Researcher: The target is a fimbrial operon regulator from Proteus, or possibly one domain of it: MNIDKNRGSDSLLLRKNIGNFIRESRIRKSLTGAQLGELLDVSQQQISRYENGITSINIETLDMILKLLDADWSEFYRKVLVVDIIKHKLKNSDSFPFYLRV

The starting binder is a nanobody: DVQLVESGGGLVNPGGSLRLSCAASGRPNSRAAMGWFRQAPGKEREFVVAIRGDGRTEDAVSLEGRFTISRDNAKNTVYLQINSLRPEDTAVYYCASTRGPISLPLSRAFVYLYWGQGTLVTVSS

Predicted starting complex, target first:
Amino acid sequence: MNIDKNRGSDSLLLRKNIGNFIRESRIRKSLTGAQLGELLDVSQQQISRYENGITSINIETLDMILKLLDADWSEFYRKVLVVDIIKHKLKNSDSFPFYLRV
Amino acid sequence: DVQLVESGGGLVNPGGSLRLSCAASGRPNSRAAMGWFRQAPGKEREFVVAIRGDGRTEDAVSLEGRFTISRDNAKNTVYLQINSLRPEDTAVYYCASTRGPISLPLSRAFVYLYWGQGTLVTVSS
Repeated sequence: MNIDKNRGSDSLLLRKNIGNFIRESRIRKSLTGAQLGELLDVSQQQISRYENGITSINIETLDMILKLLDADWSEFYRKVLVVDIIKHKLKNSDSFPFYLRV
Repeated sequence: DVQLVESGGGLVNPGGSLRLSCAASGRPNSRAAMGWFRQAPGKEREFVVAIRGDGRTEDAVSLEGRFTISRDNAKNTVYLQINSLRPEDTAVYYCASTRGPISLPLSRAFVYLYWGQGTLVTVSS
């Protein structure tokens, strides 16, 4: 597993996928970035940075965002994490260990 | 990061009055809006009244001013004064808080990130 060699690249891709999920969820609720900023008590610019994957989001902040956007962790899992896992496995076929070895 | 605890509920006679309290702890924001909602048995949760950080209030028109909110920022506490109590006021009363200042209408439940567990008010029939 090449976590150390790919850590920066994998982290950046996940961050962008999280950001895209937030943007799509916000638009579905018909909220502007400024309005989401009010709900989170952060600037509109900080919302843009989250949505474009420029800054990381801690898990507590992500939980607040999901609550405010009426999205839950199961939707996040399906649309962001499962997609990320599948893409990771396709890129690193050996990282899907053949569990028959153990 | 903000916890809300309601108190002051109980059994009251029709025509009476009751004051509910909601104490905020953790990292409360004095510029946040705070509000009261209620849910009667078998009914959907409804907006009662709310107060912004600057003291401006919004109330549900259907309640005709019988519900008054006030705020003590030094104690991080809001109060709900309920006057001329009627049997239809029987409900669980919930306190809620936004994270910071809000320009959206306070009657919309989705703007509140933090919610208390509620306090029961029963008005005898």

Where do they meet?

Modeller: On target helices carrying Gln35, Glu38, Leu39, Leu40, Met64, Lys67 and Leu68, and the loop residues Leu31 and Asp41. The nanobody, numbered sequentially along its chain, reaches them with CDR3, where the edits lie unless noted. Every structure and outcome here is computed, and none reflects a measured affinity.

Researcher: Take phenylalanine in place of binder Leu104, which rests on target Gln35. Does that damage predicted binding?

Modeller: It doesn't; predicted binding improves, and this mutant becomes the working design. Phe104 keeps Gln35 and also reaches target Leu31 and Leu39, while binder Phe110 gives up Leu31. The broad ring probably covers those greasy side chains better.

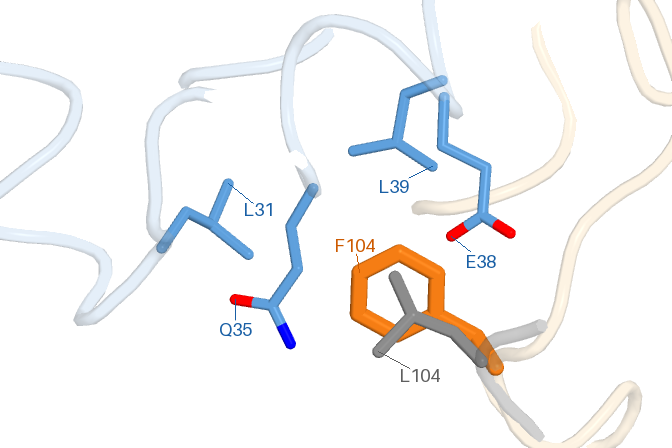
Phenylalanine in place of Leu104 near Leu31, Gln35, Glu38 and Leu39, with the old side chain gray, the new one orange and target residues blue. Here and below, any dashes link polar atoms that lie close in one sampled model; some don't hold up in repeat predictions, and the text doesn't count them.

Researcher: Try tyrosine in place of Arg99 with valine in place of Ile102. The arginine hydrogen-bonds to the backbone of target Leu40 and lies against Leu40, Asp41 and Met64; the isoleucine touches target Glu38. Would this mutant outcompete the working design?

Modeller: No, it is predicted to lose. Tyr99 keeps the same neighbours without the hydrogen bond, and Val102 only grazes Glu38 and Leu39. Either loss could matter here.

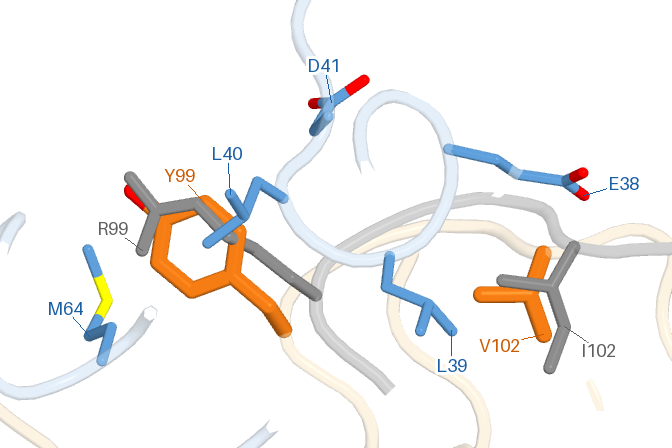
Tyrosine in place of Arg99 and valine in place of Ile102, with target Glu38, Leu39, Leu40, Asp41 and Met64.

Researcher: Is complex formation favoured or disfavoured by valine alone in place of Ile102, beside target Glu38?

Modeller: Neither; it is predicted to be about the same, so the working design stays. Valine still reaches Glu38, so isoleucine's extra carbon seems dispensable. That points to the tyrosine, or the pairing, for the previous loss.

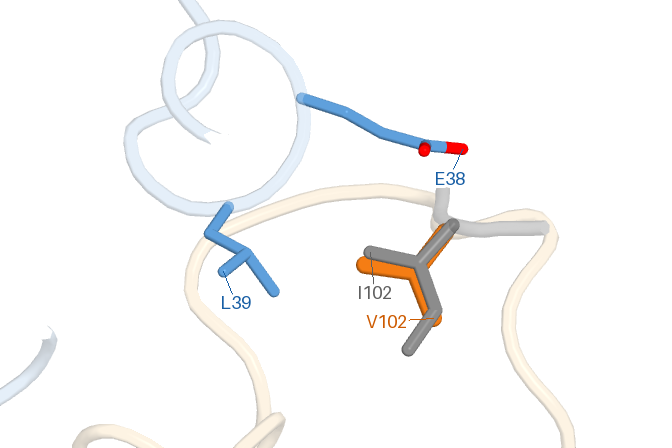
Valine in place of Ile102, with target Glu38 and Leu39.

Researcher: How would you describe the impact of lysine in place of Arg31 with tyrosine in place of Arg99? Binder Arg31, in CDR1, has no steady target contact; Arg99 bonds to the target's Leu40 backbone.

Modeller: Negative, the predictions say. Lys31 has no steady partner either, and Tyr99 again meets Leu40, Asp41 and Met64 without the hydrogen bond. In this setting the ring may not make up for that, though the lysine could contribute.

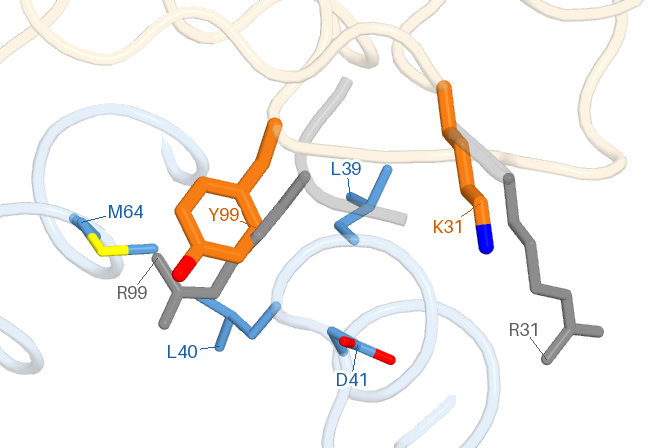
Tyrosine in place of Arg99 and lysine in place of Arg31, with target Leu39, Leu40, Asp41 and Met64.

Researcher: Judge lysine in place of Gly100, which just brushes target Asp41. Does predicted binding drop?

Modeller: Yes, steeply, and the mutant cannot be placed reliably on the target. Lysine might seem a good partner for aspartate, but the loop may need glycine's small size or unusual backbone freedom.

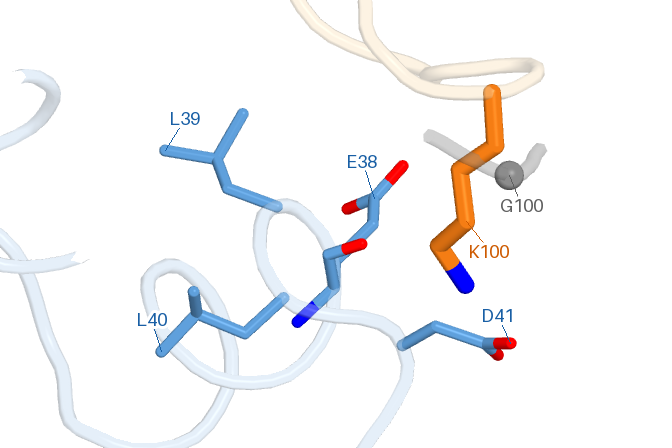
Lysine in place of Gly100, with target Glu38, Leu39, Leu40 and Asp41.

Researcher: Consider glycine in place of Ser103 with glutamine in place of Leu113. The serine hydrogen-bonds to target Glu38 through both backbone and side chain; the leucine sits against target Met64 and Leu68. Do these edits damage binding?

Modeller: They do; predicted binding suffers badly, and no dependable arrangement emerges. Glycine removes a hydroxyl, and glutamine brings a polar amide to a nonpolar patch. Either could be responsible.

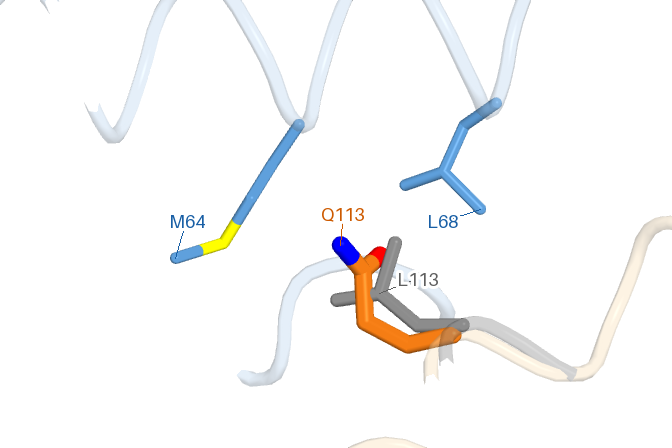
Glutamine in place of Leu113, with the mutant laid onto the earlier design's pose beside target Met64 and Leu68.

Researcher: Would leucine in place of Phe104 with isoleucine in place of Leu113 outcompete the working design? The ring covers target Leu31, Gln35 and Leu39, and Leu113 meets target Met64 and Leu68.

Modeller: No, it is expected to lose. Leu104 keeps Gln35 and Leu39 but misses Leu31, while Ile113 retains both partners. Undoing the earlier gain from phenylalanine is the likeliest cause, though isoleucine's different branching may add to it.

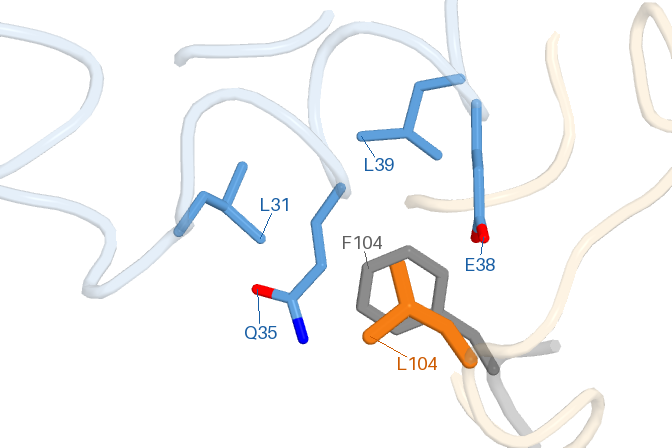
Leucine in place of Phe104, with target Leu31, Gln35, Glu38 and Leu39.

Researcher: Is complex formation favoured or disfavoured by valine in place of Ile102 with leucine in place of Pro105? Ile102 touches target Glu38; the proline has no lasting target contact.

Modeller: Favoured, by prediction, and both edits enter the working design. Val102 touches Glu38 and Leu39, while Leu105 has no steady partner. Binder Phe110 trades target Leu39 for Lys29, and Arg99 leaves Asp41. Valine alone made little difference, so removing the rigid proline may let the loop resettle, perhaps with valine's help.

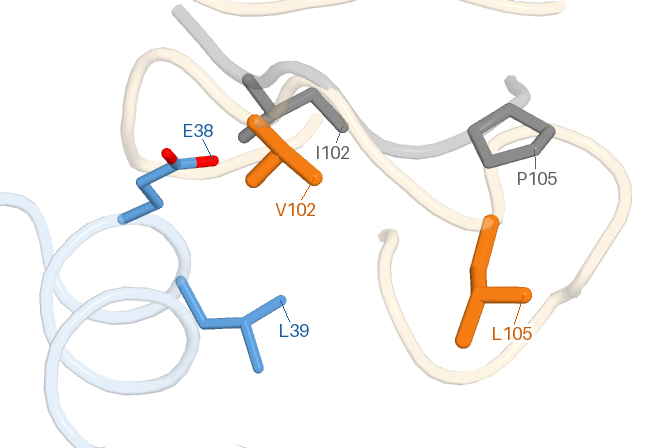
Valine in place of Ile102 and leucine in place of Pro105, with target Glu38 and Leu39.

Researcher: What is the impact of tyrosine in place of Ser103, the hydrogen-bond partner of target Glu38?

Modeller: Strongly negative in the predictions, which leave the binder's position uncertain. Tyrosine has a hydroxyl too, but at the far end of a bulky ring, so it probably cannot grip the glutamate at close range.

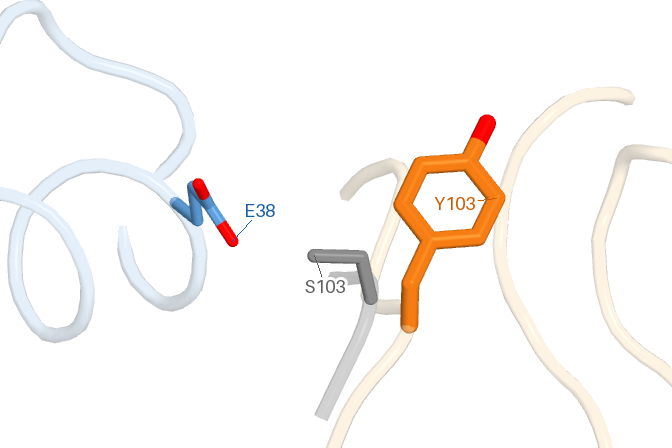
Tyrosine in place of Ser103, with target Glu38.

Researcher: Judge asparagine in place of Pro101 with leucine in place of Val111. The proline skims target Glu38 and Asp41; the valine leans on target Leu39. Does binding drop?

Modeller: Yes, it is predicted to drop sharply. Asn101 only skims Glu38 and Leu111 keeps Leu39, but binder Val102 loses both of those target residues. A looser backbone or a bulkier side chain may displace the loop; the pair can't tell us which.

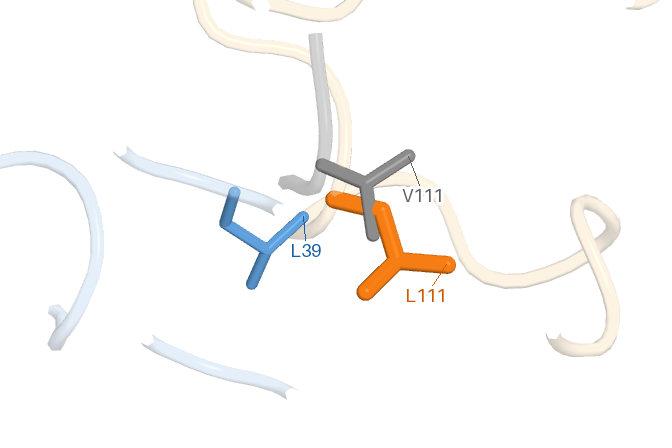
Leucine in place of Val111, with target Leu39.

Researcher: Take tryptophan in place of Arg99 with lysine in place of Gly100. Arg99 bonds to target Leu40 and contacts Met64; Gly100 lightly touches target Glu38, Leu39 and Asp41. Is binding damaged?

Modeller: It is; modelled binding suffers heavily, with no trustworthy placement. Lysine alone did similar harm earlier and may suffice here, so this says little about tryptophan.

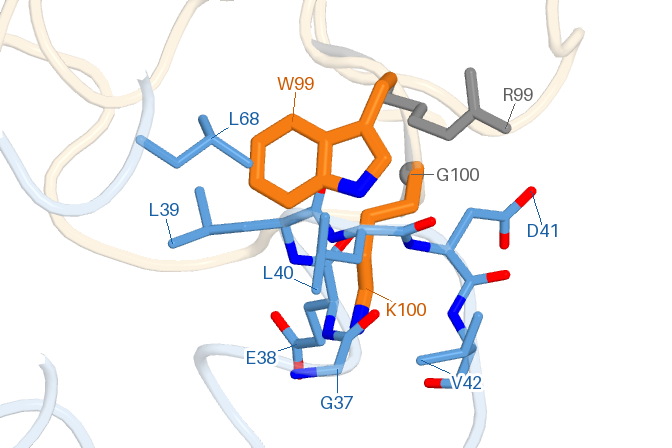
Tryptophan in place of Arg99 and lysine in place of Gly100, laid onto the earlier design's pose near target Glu38, Leu39, Leu40 and Asp41.

Researcher: Would alanine in place of Arg99, that same neighbour of target Leu40 and Met64, outcompete the working design?

Modeller: No, it is predicted to lose by a wide margin. Ala99 touches Leu40 but loses the hydrogen bond and Met64, and binder Ser103 lets go of target Glu38. A large side chain here seems to steady the rest of the loop.

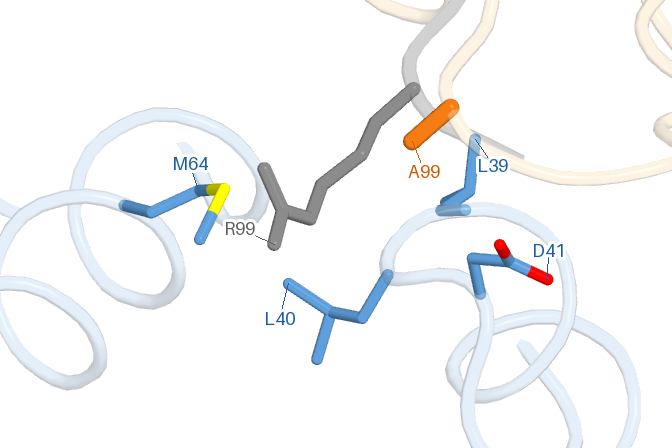
Alanine in place of Arg99, with target Leu39, Leu40, Asp41 and Met64.

Researcher: Is complex formation favoured or disfavoured by isoleucine in place of Phe110 with threonine in place of Leu113? Phe110 lies against target Lys29 and Leu31, and Leu113 against target Met64 and Leu68.

Modeller: Heavily disfavoured, as modelled. The binder shifts: Ile110 moves to target Lys67 and Leu68, Thr113 loses steady contact, and Leu105 meets target Leu39. Arg99 leaves Leu40 and Met64 for a salt bridge with target Asp41, which loses a hydrogen bond to binder Asn29. Shrinking both nonpolar anchors probably lets the loop slide, and the new contacts don't compensate.

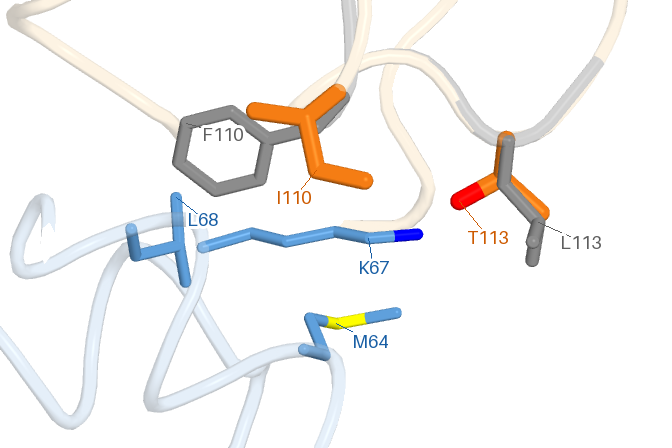
Isoleucine in place of Phe110 and threonine in place of Leu113, with the old binder laid onto the new pose beside target Met64, Lys67 and Leu68.

Researcher: How would you describe valine alone in place of Phe110, the ring beside target Lys29 and Leu31?

Modeller: Very negative for predicted binding, and no convincing complex emerges. Valine is nonpolar but probably too short to reach Leu31 and the hydrocarbon stem of Lys29, or to support the loop's shape.

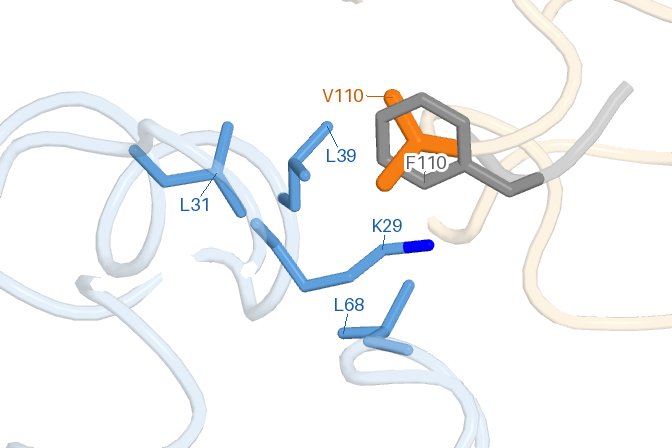
Valine in place of Phe110, with target Lys29, Leu31, Leu39 and Leu68.

Researcher: Judge methionine in place of Phe104 with alanine in place of Leu113. Phe104 now spans target Leu31, Gln35, Glu38 and Leu39; Leu113 meets target Met64 and Leu68. Does binding drop?

Modeller: Yes, the predicted fall is large, and the pose is unresolved. A flexible chain replaces a flat ring and a methyl replaces leucine, plausibly weakening both patches, though their shares can't be separated.

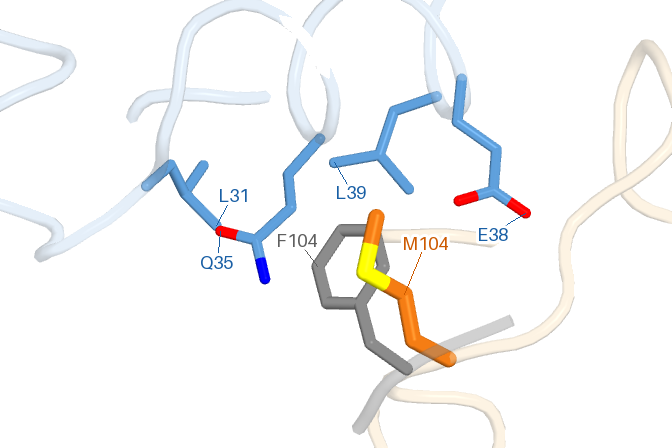
Methionine in place of Phe104, with target Leu31, Gln35, Glu38 and Leu39.

Researcher: Consider tyrosine in place of Arg99 with serine in place of Ala109. Arg99 bonds to the target's Leu40 backbone and touches Met64; Ala109 has no steady target contact. Do they damage binding?

Modeller: They don't; predicted binding improves, and both are kept. Tyr99 lies against Leu40, Asp41 and Met64, while Ser109 has no steady partner. Binder Gly100 gains a backbone-to-backbone hydrogen bond with target Leu39, Pro101 settles against Asp41, and Val102 leaves Glu38. Both earlier tyrosine mutants lost, so the gain may depend on Ser109, on Leu105, or on the combination.

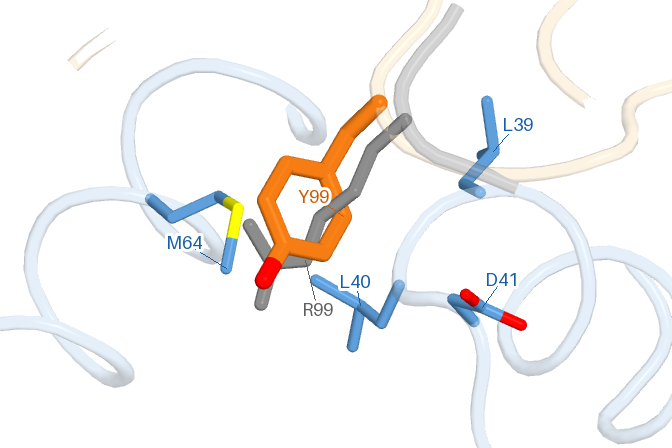
Tyrosine in place of Arg99, with target Leu39, Leu40, Asp41 and Met64.

Researcher: Which design is best overall?

Modeller: That one, carrying Tyr99, Val102, Phe104, Leu105 and Ser109. It is predicted to bind far better than the start, with moderate confidence in the interface: DVQLVESGGGLVNPGGSLRLSCAASGRPNSRAAMGWFRQAPGKEREFVVAIRGDGRTEDAVSLEGRFTISRDNAKNTVYLQINSLRPEDTAVYYCASTYGPVSFLLSRSFVYLYWGQGTLVTVSS

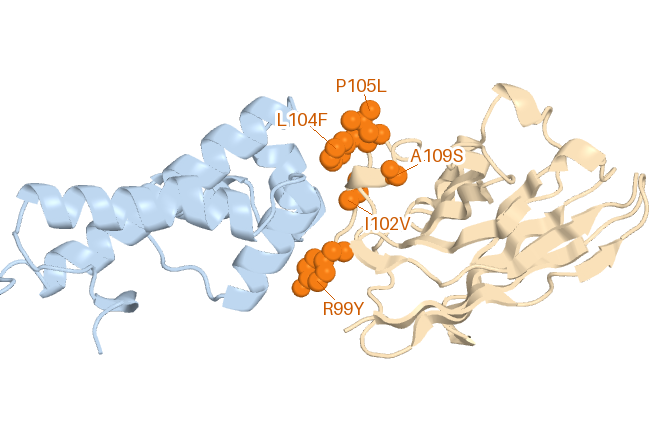
The whole final complex, with the target pale blue, the binder pale orange and side chains that differ from the start as orange spheres.

Researcher: What does this target want from a binder?

Modeller: The predictions favour nonpolar coverage: phenylalanine at binder position 104 over target Leu31, Gln35 and Leu39, another at 110 against Lys29 and Leu31, and leucine at 113 against Met64, Lys67 and Leu68. Valines at 102 and 111 flank target Leu39. Position 99 needs a large side chain over target Leu40 and Met64, either arginine or, in a suitable loop, tyrosine.

For polar contacts, they favour a small serine at 103 for target Glu38 and glycine at 100 beside the Leu39 backbone. In the final model, CDR1's Asn29 hydrogen-bonds to target Asp41 and Arg31 forms a salt bridge with it.

They argue against lysine at 100, bulk at 103 and small side chains at 99 or 110. Altering Pro101, Val111 or Leu113 also looks risky, though those edits only came in pairs.